# Side-chain edits in a minibinder against the ribonuclease P protein component

The starting design is an 87-residue minibinder modelled across the β-sheet of its target, the ribonuclease P protein component from unclassified Betaproteobacteria. All structures and binding effects described here are computed predictions, not measurements.

Target sequence: MLGPPRLGILISRKHAARASERNSIKRCIREAFRLEQEGLGALDVLVRPAYGCKPGAAMIVRLRRLFAKLAR

Starting design: SSSDENYEYDSRAPDILNRFHKSVKKKLKTGSLSSSKRKAVSKLVKPLEKALKKGDMNAAMTYAYIITAIIYGGPDPEIKIVMVPQQ

Predicted structure:
Amino acid sequence: MLGPPRLGILISRKHAARASERNSIKRCIREAFRLEQEGLGALDVLVRPAYGCKPGAAMIVRLRRLFAKLAR
Amino acid sequence: SSSDENYEYDSRAPDILNRFHKSVKKKLKTGSLSSSKRKAVSKLVKPLEKALKKGDMNAAMTYAYIITAIIYGGPDPEIKIVMVPQQ
Repeated sequence: MLGPPRLGILISRKHAARASERNSIKRCIREAFRLEQEGLGALDVLVRPAYGCKPGAAMIVRLRRLFAKLAR
Repeated sequence: SSSDENYEYDSRAPDILNRFHKSVKKKLKTGSLSSSKRKAVSKLVKPLEKALKKGDMNAAMTYAYIITAIIYGGPDPEIKIVMVPQQ
């Protein structure tokens, strides 16, 4: 009936011109989701990252905080 | 109304956004929203529906996030997150 939370990602060339950069951004979103998913329950979540965002530790921290707010 | 030509999205995006649209229509019908929130959200339902029918997931996401911000508050001005219960 209810399953684990699921993640979808919307990303474009406006976020990053190179596919490798877009893949790095997606990996950060997936990693943040993986780390917080136990608290999310039976939600499906769709994320569109900020234009001009940079993949890295700061992005993962910011996303984890946002996912944690959904978890309550 | 922007084109989806340059967007990459996984197969979940259309399903999530369509289920979000249905959940919003239900909230409007059940009267769970304040009068001001109902009025503001009601103006966005048709644009969201049109974007979904065109397959324009970027435009649909924009409308869905604006609705989310009206109902729940928008915690991040740059990262857009929309959620829907699996049921």

The binder's first strand pairs with target Ile11, and its second with target Asp44, Leu46 and Arg48. Its first and third helices cover the sheet around target Leu10 and Leu46, while binder Ile79 and Ile81 lie against the target helix spanning Arg62 to Leu70. Edits are always to the binder, and each mutant is built from and compared with the running best, initially the starting design.

(1) With phenylalanine in place of Leu17, arginine in place of Lys80, glutamine in place of Pro85 and arginine in place of Gln87, predicted affinity falls sharply. Phe17, in the first helix, reaches target Leu10, but binder Asn58 and Thr62 lose hydrogen bonds to target Arg48. The larger ring may displace the third helix, although no edit is tested alone.

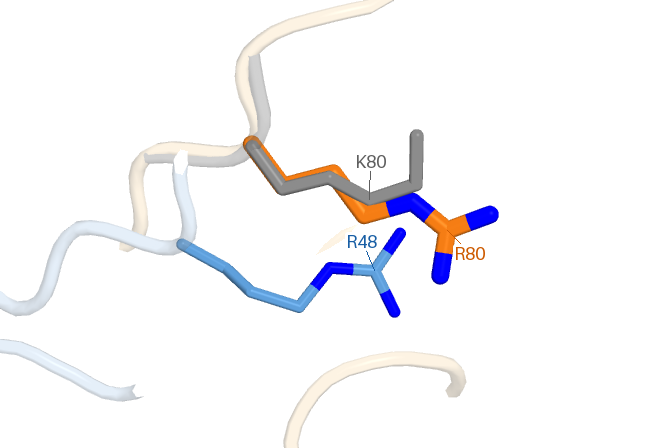
Arginine in place of Lys80 beside target Arg48, with the old side chain gray, the new one orange and the target blue. These views use one predicted model apiece and draw its polar contacts as dashes; the text goes by what most predictions agree on, which may be fewer bonds.

(2) This mutant has arginine in place of Tyr7, glycine in place of Thr62, arginine in place of Lys80 and isoleucine in place of Pro85, and it greatly underperforms in silico. In the first strand, Tyr7 rests against target Leu10, Ile11, Ser12 and Arg48, whereas Arg7 finds no lasting partner. The third helix also loses its hydrogen bonds to target Arg48. Added positive charge probably suits this basic surface poorly.

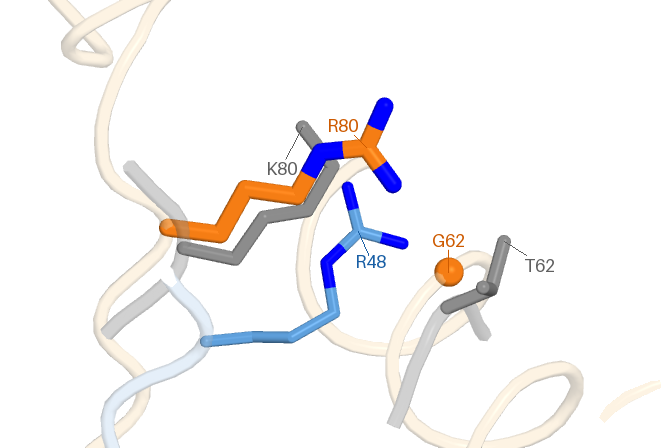
Arginine in place of Lys80 and glycine in place of Thr62, with target Arg48.

(3) Valine in place of Tyr7 and asparagine in place of Arg12 raise predicted affinity, and the mutant becomes the running best. Valine, which favors strands, gives up target Arg48 and Tyr51 but still touches Leu10 through Ser12. Asn12 keeps the first helix's hydrogen bond to the backbone of target Leu7 and removes a likely repulsion with target Arg6. Backbone pairing also extends to target Arg13 and Ala50. Either edit, or both, could be responsible.

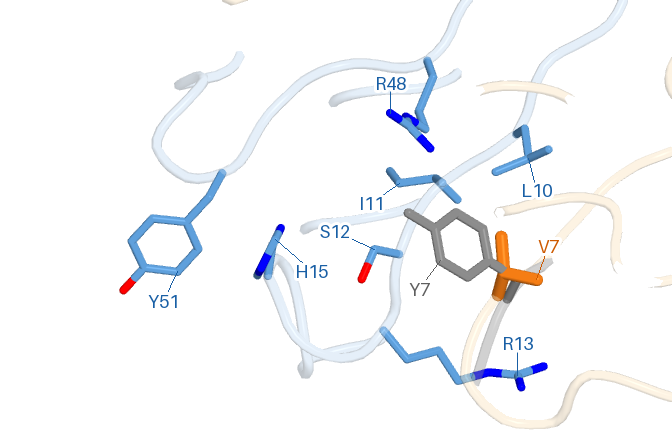
Valine in place of Tyr7, with target Leu10, Ile11, Ser12, Arg48 and Tyr51.

(4) Tryptophan in place of Val7, methionine in place of both Glu8 and Tyr9, and glutamate in place of Asn58 are predicted to destabilize the complex severely. Met8 preserves backbone pairing but cannot form the glutamate's salt bridges to target Arg22 and Lys26. Met9 only grazes target Leu10, and Glu58 hydrogen-bonds to target Tyr51 instead of Arg48. The costs of these changes cannot be separated.

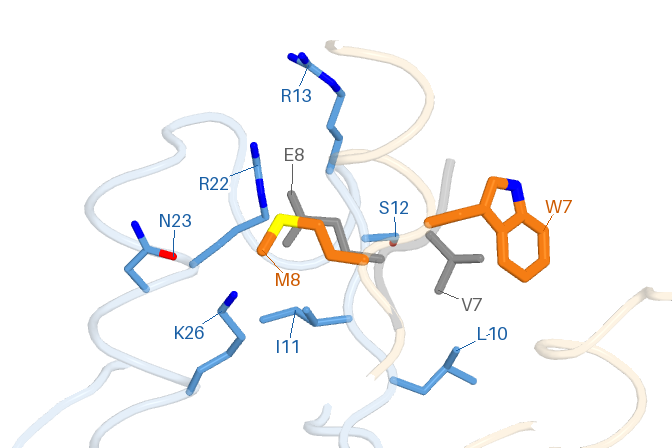
Methionine in place of Glu8 and tryptophan in place of Val7, with target Leu10, Ile11, Arg22 and Lys26.

(5) With tyrosine in place of Val7, valine in place of Ile16, glutamine in place of Met61 and tryptophan in place of Glu78, computed binding goes down steeply. The shorter Val16 hardly reaches target Asp44 and Leu46, and Gln61 brings a polar group onto the leucine patch. Trp78 gains contact with target Cys53 and Met59 but forfeits the salt bridge to Arg62. Poorer hydrophobic cover of the sheet may contribute.

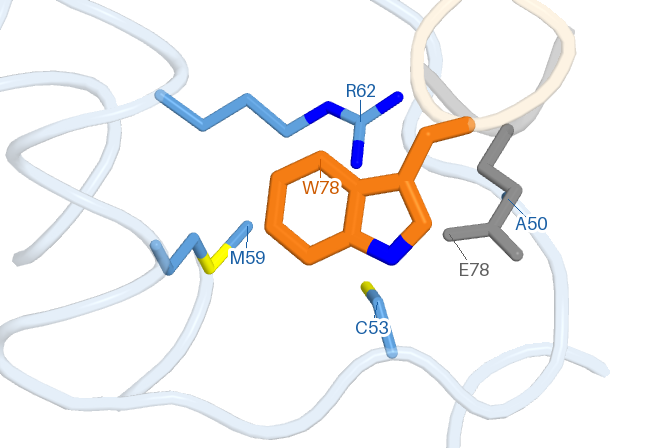
Tryptophan in place of Glu78, with target Ala50, Cys53, Met59 and Arg62.

(6) Phenylalanine in place of Val7, aspartate in place of Glu8, phenylalanine in place of Lys80 and isoleucine in place of Val84 produce a large fall in predicted affinity. The shorter Asp8 keeps the salt bridge to target Lys26 but not to Arg22. Backbone pairing with target Ile11 and Arg13 disappears, suggesting a loosened first strand.

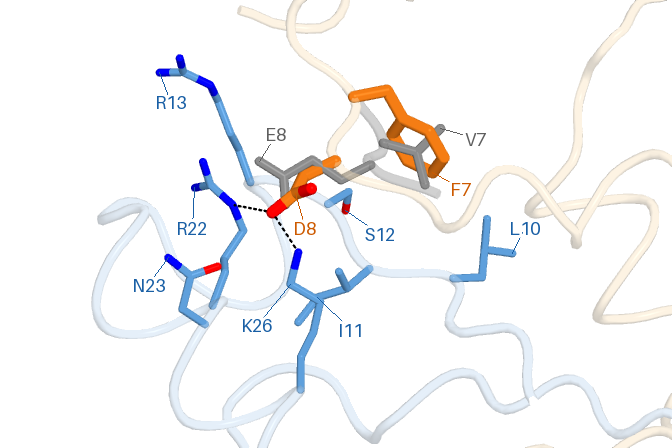
Aspartate in place of Glu8 and phenylalanine in place of Val7, with target Ile11, Arg13, Arg22 and Lys26.

(7) Lysine in place of Glu78 and phenylalanine in place of Lys80 leave computed binding about the same, and neither is kept. Lys78, in the loop before the second strand, loses the salt bridge to target Arg62 but holds the backbone bond to Ala50, while Phe80 leans on target Arg48. Either the salt bridge matters little or the new packing offsets its loss.

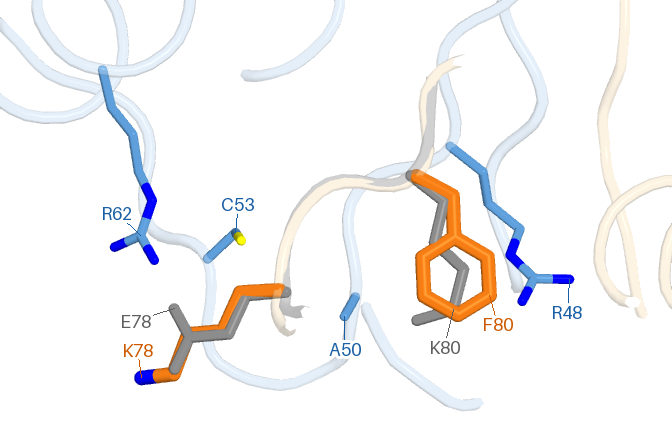
Lysine in place of Glu78 and phenylalanine in place of Lys80, with target Arg48, Ala50 and Arg62.

(8) A mutant with glycine in place of Tyr9 and serine in place of Lys80 underperforms in silico. Target Leu10 loses contact with binder positions 7 and 9, whereas Ser80 maintains pairing with target Arg48. Glycine is the likelier cause, since it removes a ring and makes the strand more flexible.

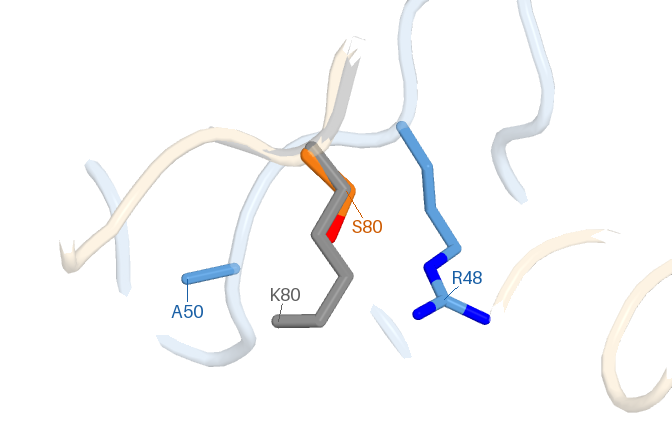
Serine in place of Lys80, with target Arg48 and Ala50.

(9) With isoleucine in place of Val84 and tyrosine in place of Gln86, predicted affinity falls. Ile84 stays paired with target Asp44 and adds packing there. In the binder's tail, Tyr86 covers the same residues as glutamine but loses hydrogen bonds to target Asp44 and the backbone of Gly3 and Pro4, suggesting that this site prefers an amide.

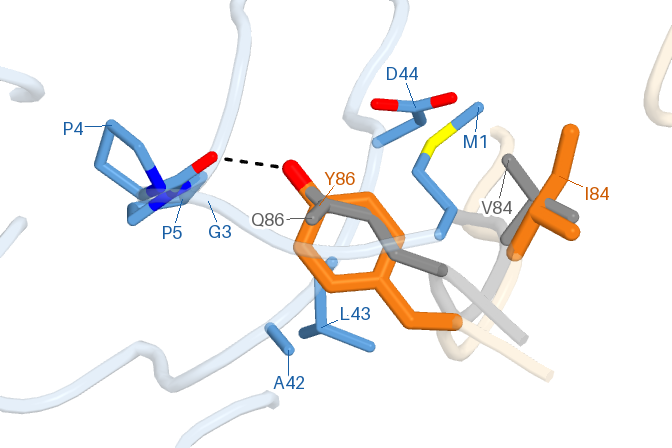
Tyrosine in place of Gln86 and isoleucine in place of Val84, with target Gly3, Pro4, Ala42 and Asp44.

(10) Tyrosine in place of Val7 and glutamate in place of Asn58 are predicted to destabilize the complex. Tyr7 hydrogen-bonds to target Tyr51, and Glu58 exchanges hydrogen bonds with target Arg48 for a salt bridge. However, binder Asn6 and Asp10 lose their bonds to the target backbone at Arg13 and Ile9, perhaps because the ring shifts the first strand.

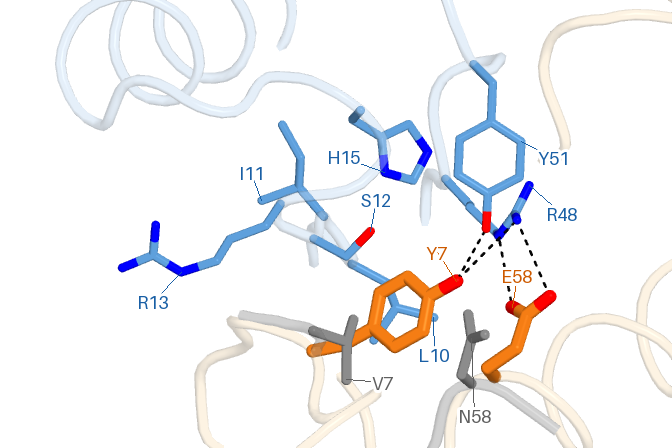
Tyrosine in place of Val7 and glutamate in place of Asn58, with target Leu10, Arg13, Arg48 and Tyr51.

(11) With histidine in place of Asn12 and valine in place of Pro85, predicted affinity is essentially unchanged, and the running best stands. His12 retains the hydrogen bond to target Leu7 and also touches Arg6, while Val85 meets target Leu43 as proline does. Both appear to be adequate substitutes.

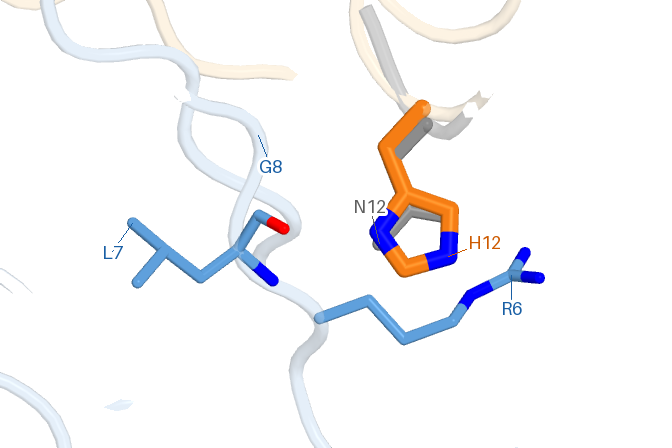
Histidine in place of Asn12, with target Arg6, Leu7 and Gly8.

(12) This mutant combines glycine in place of Asn6, aspartate in place of Glu78, serine in place of Lys80 and glutamine in place of Met83. Computed binding goes up, and all four edits enter the running best. Backbone pairing persists, and Asp78 keeps the salt bridge to target Arg62. Gln83 touches target Leu43 as well as Leu70, and binder Ile81 gains target Val45 and Val47. Closer seating of the second strand and less positive charge near target Arg48 are plausible explanations.

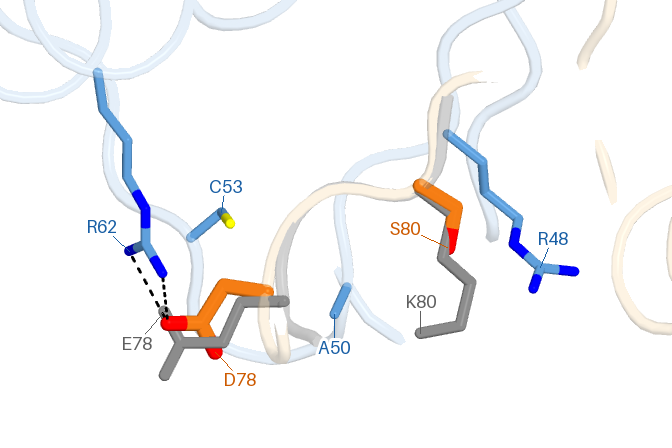
Aspartate in place of Glu78 and serine in place of Lys80, with target Arg48, Ala50 and Arg62.

(13) With tyrosine in place of Val7, histidine in place of Ser80, isoleucine in place of Gln83 and serine in place of Val84, predicted affinity falls sharply. Tyr7 adds contact with target Ile11 and Ser12, and His80 with Arg48. Yet binder Ile81 leaves target Val45 and Val47, and binder Arg19 loses its salt bridge to target Asp44. These losses may outweigh the added contacts.

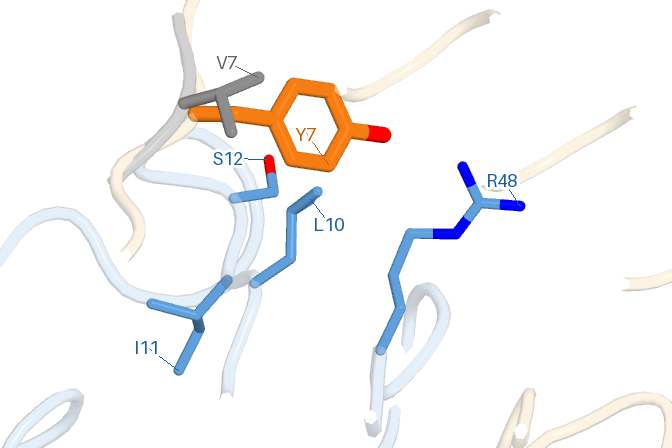
Tyrosine in place of Val7, with target Leu10, Ile11, Ser12 and Arg48.

(14) Asparagine in place of Asp10 and lysine in place of Ser11 make no appreciable difference to computed binding and are not carried forward. Asn10, in the loop after the first strand, adds hydrogen bonds to the target backbone at Leu7 and Ile9, while position 11 has no stable partner before or after. The contacts do not explain why the extra bonds bring no gain.

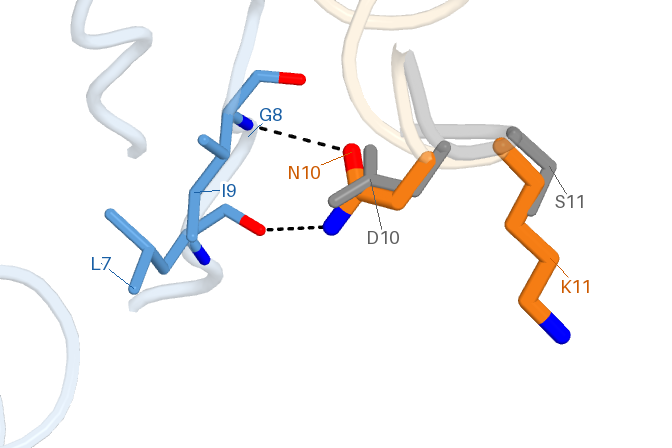
Asparagine in place of Asp10 and lysine in place of Ser11, with target Leu7, Gly8 and Ile9.

(15) Leucine in place of Tyr9, serine in place of Asp15, glutamine in place of Asn58 and valine in place of Ile79 lower predicted affinity. Leu9 and Gln58 retain their predecessors' contacts. Ser15, however, gives up the first helix's salt bridge to target Arg6, and the smaller Val79 no longer reaches target Arg62. Thinner packing against the target helix may contribute.

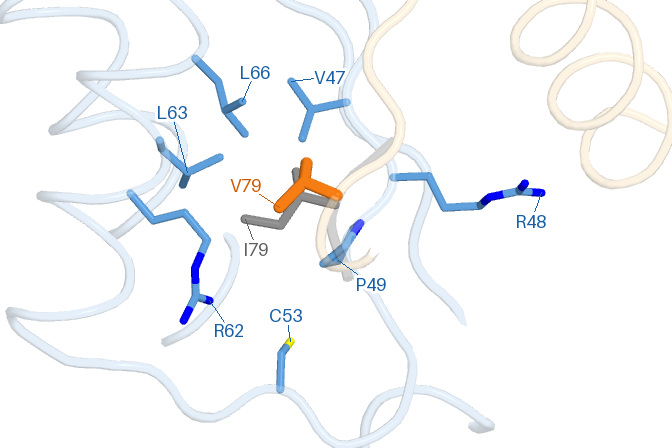
Valine in place of Ile79, with target Arg62, Leu63 and Leu66.

(16) A mutant with glutamine in place of Glu8, asparagine in place of Asp15, valine in place of Ile81 and isoleucine in place of Val84 roughly matches the running best in silico and is not kept. Salt bridges to target Arg6, Arg22 and Lys26 vanish, but Gln8 still pairs with target Ile11. Val81 keeps target Leu66 and trades Val45, Val47 and Phe67 for Leu70. The salt bridges appear dispensable, unless new packing by binder Ile16, Met61 and Pro75 compensates.

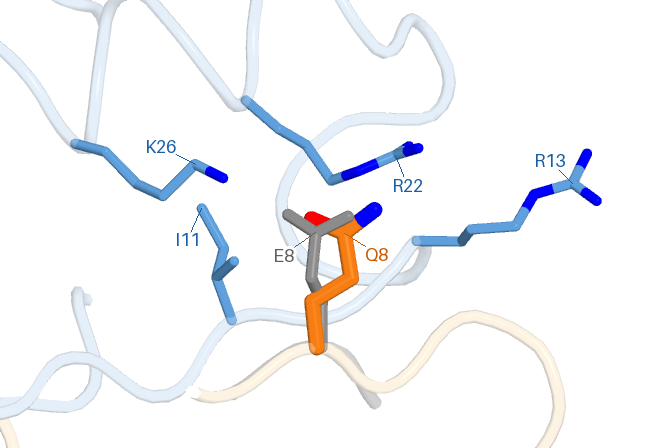
Glutamine in place of Glu8, with target Ile11, Arg22 and Lys26.

The best design overall is mutant 12, which far outperforms the starting design in silico and has a confidently predicted interface. It carries Val7 and Asn12 from mutant 3, together with Gly6, Asp78, Ser80 and Gln83.

Final design: SSSDEGVEYDSNAPDILNRFHKSVKKKLKTGSLSSSKRKAVSKLVKPLEKALKKGDMNAAMTYAYIITAIIYGGPDPDISIVQVPQQ

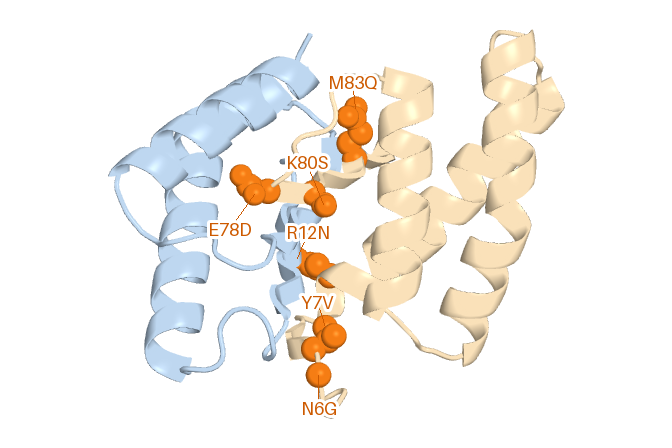
The final complex, with the target pale blue, the binder pale orange and side chains that differ from the start as orange spheres.

The predictions favor a binder that pairs with both edges of the target's sheet, through binder positions 6 and 8 on one side and the even positions from 78 to 86 on the other. Side-chain preferences are inferred, because every mutant combines edits. Hydrophobic cover for target Leu10 and Leu46 comes from binder Val7, Tyr9, Ile16, Leu17 and Met61, and for the target helix from binder Ile79 and an aliphatic residue at 81. Neutral polar side chains suit binder positions 12, 58 and 62, beside the target's arginines, and glutamine suits 83 and 86. Serine serves at 80. Acids at 8, 15 and 78 complement the basic surface, although some mutants lose them without predicted cost.

The predictions disfavor an aromatic residue at binder position 7, since every mutant that introduces one underperforms. More tentatively, they argue against glycine at 9, shorter side chains at 16 and 79, glutamate at 58, tyrosine at 86 and added arginine near target Arg48.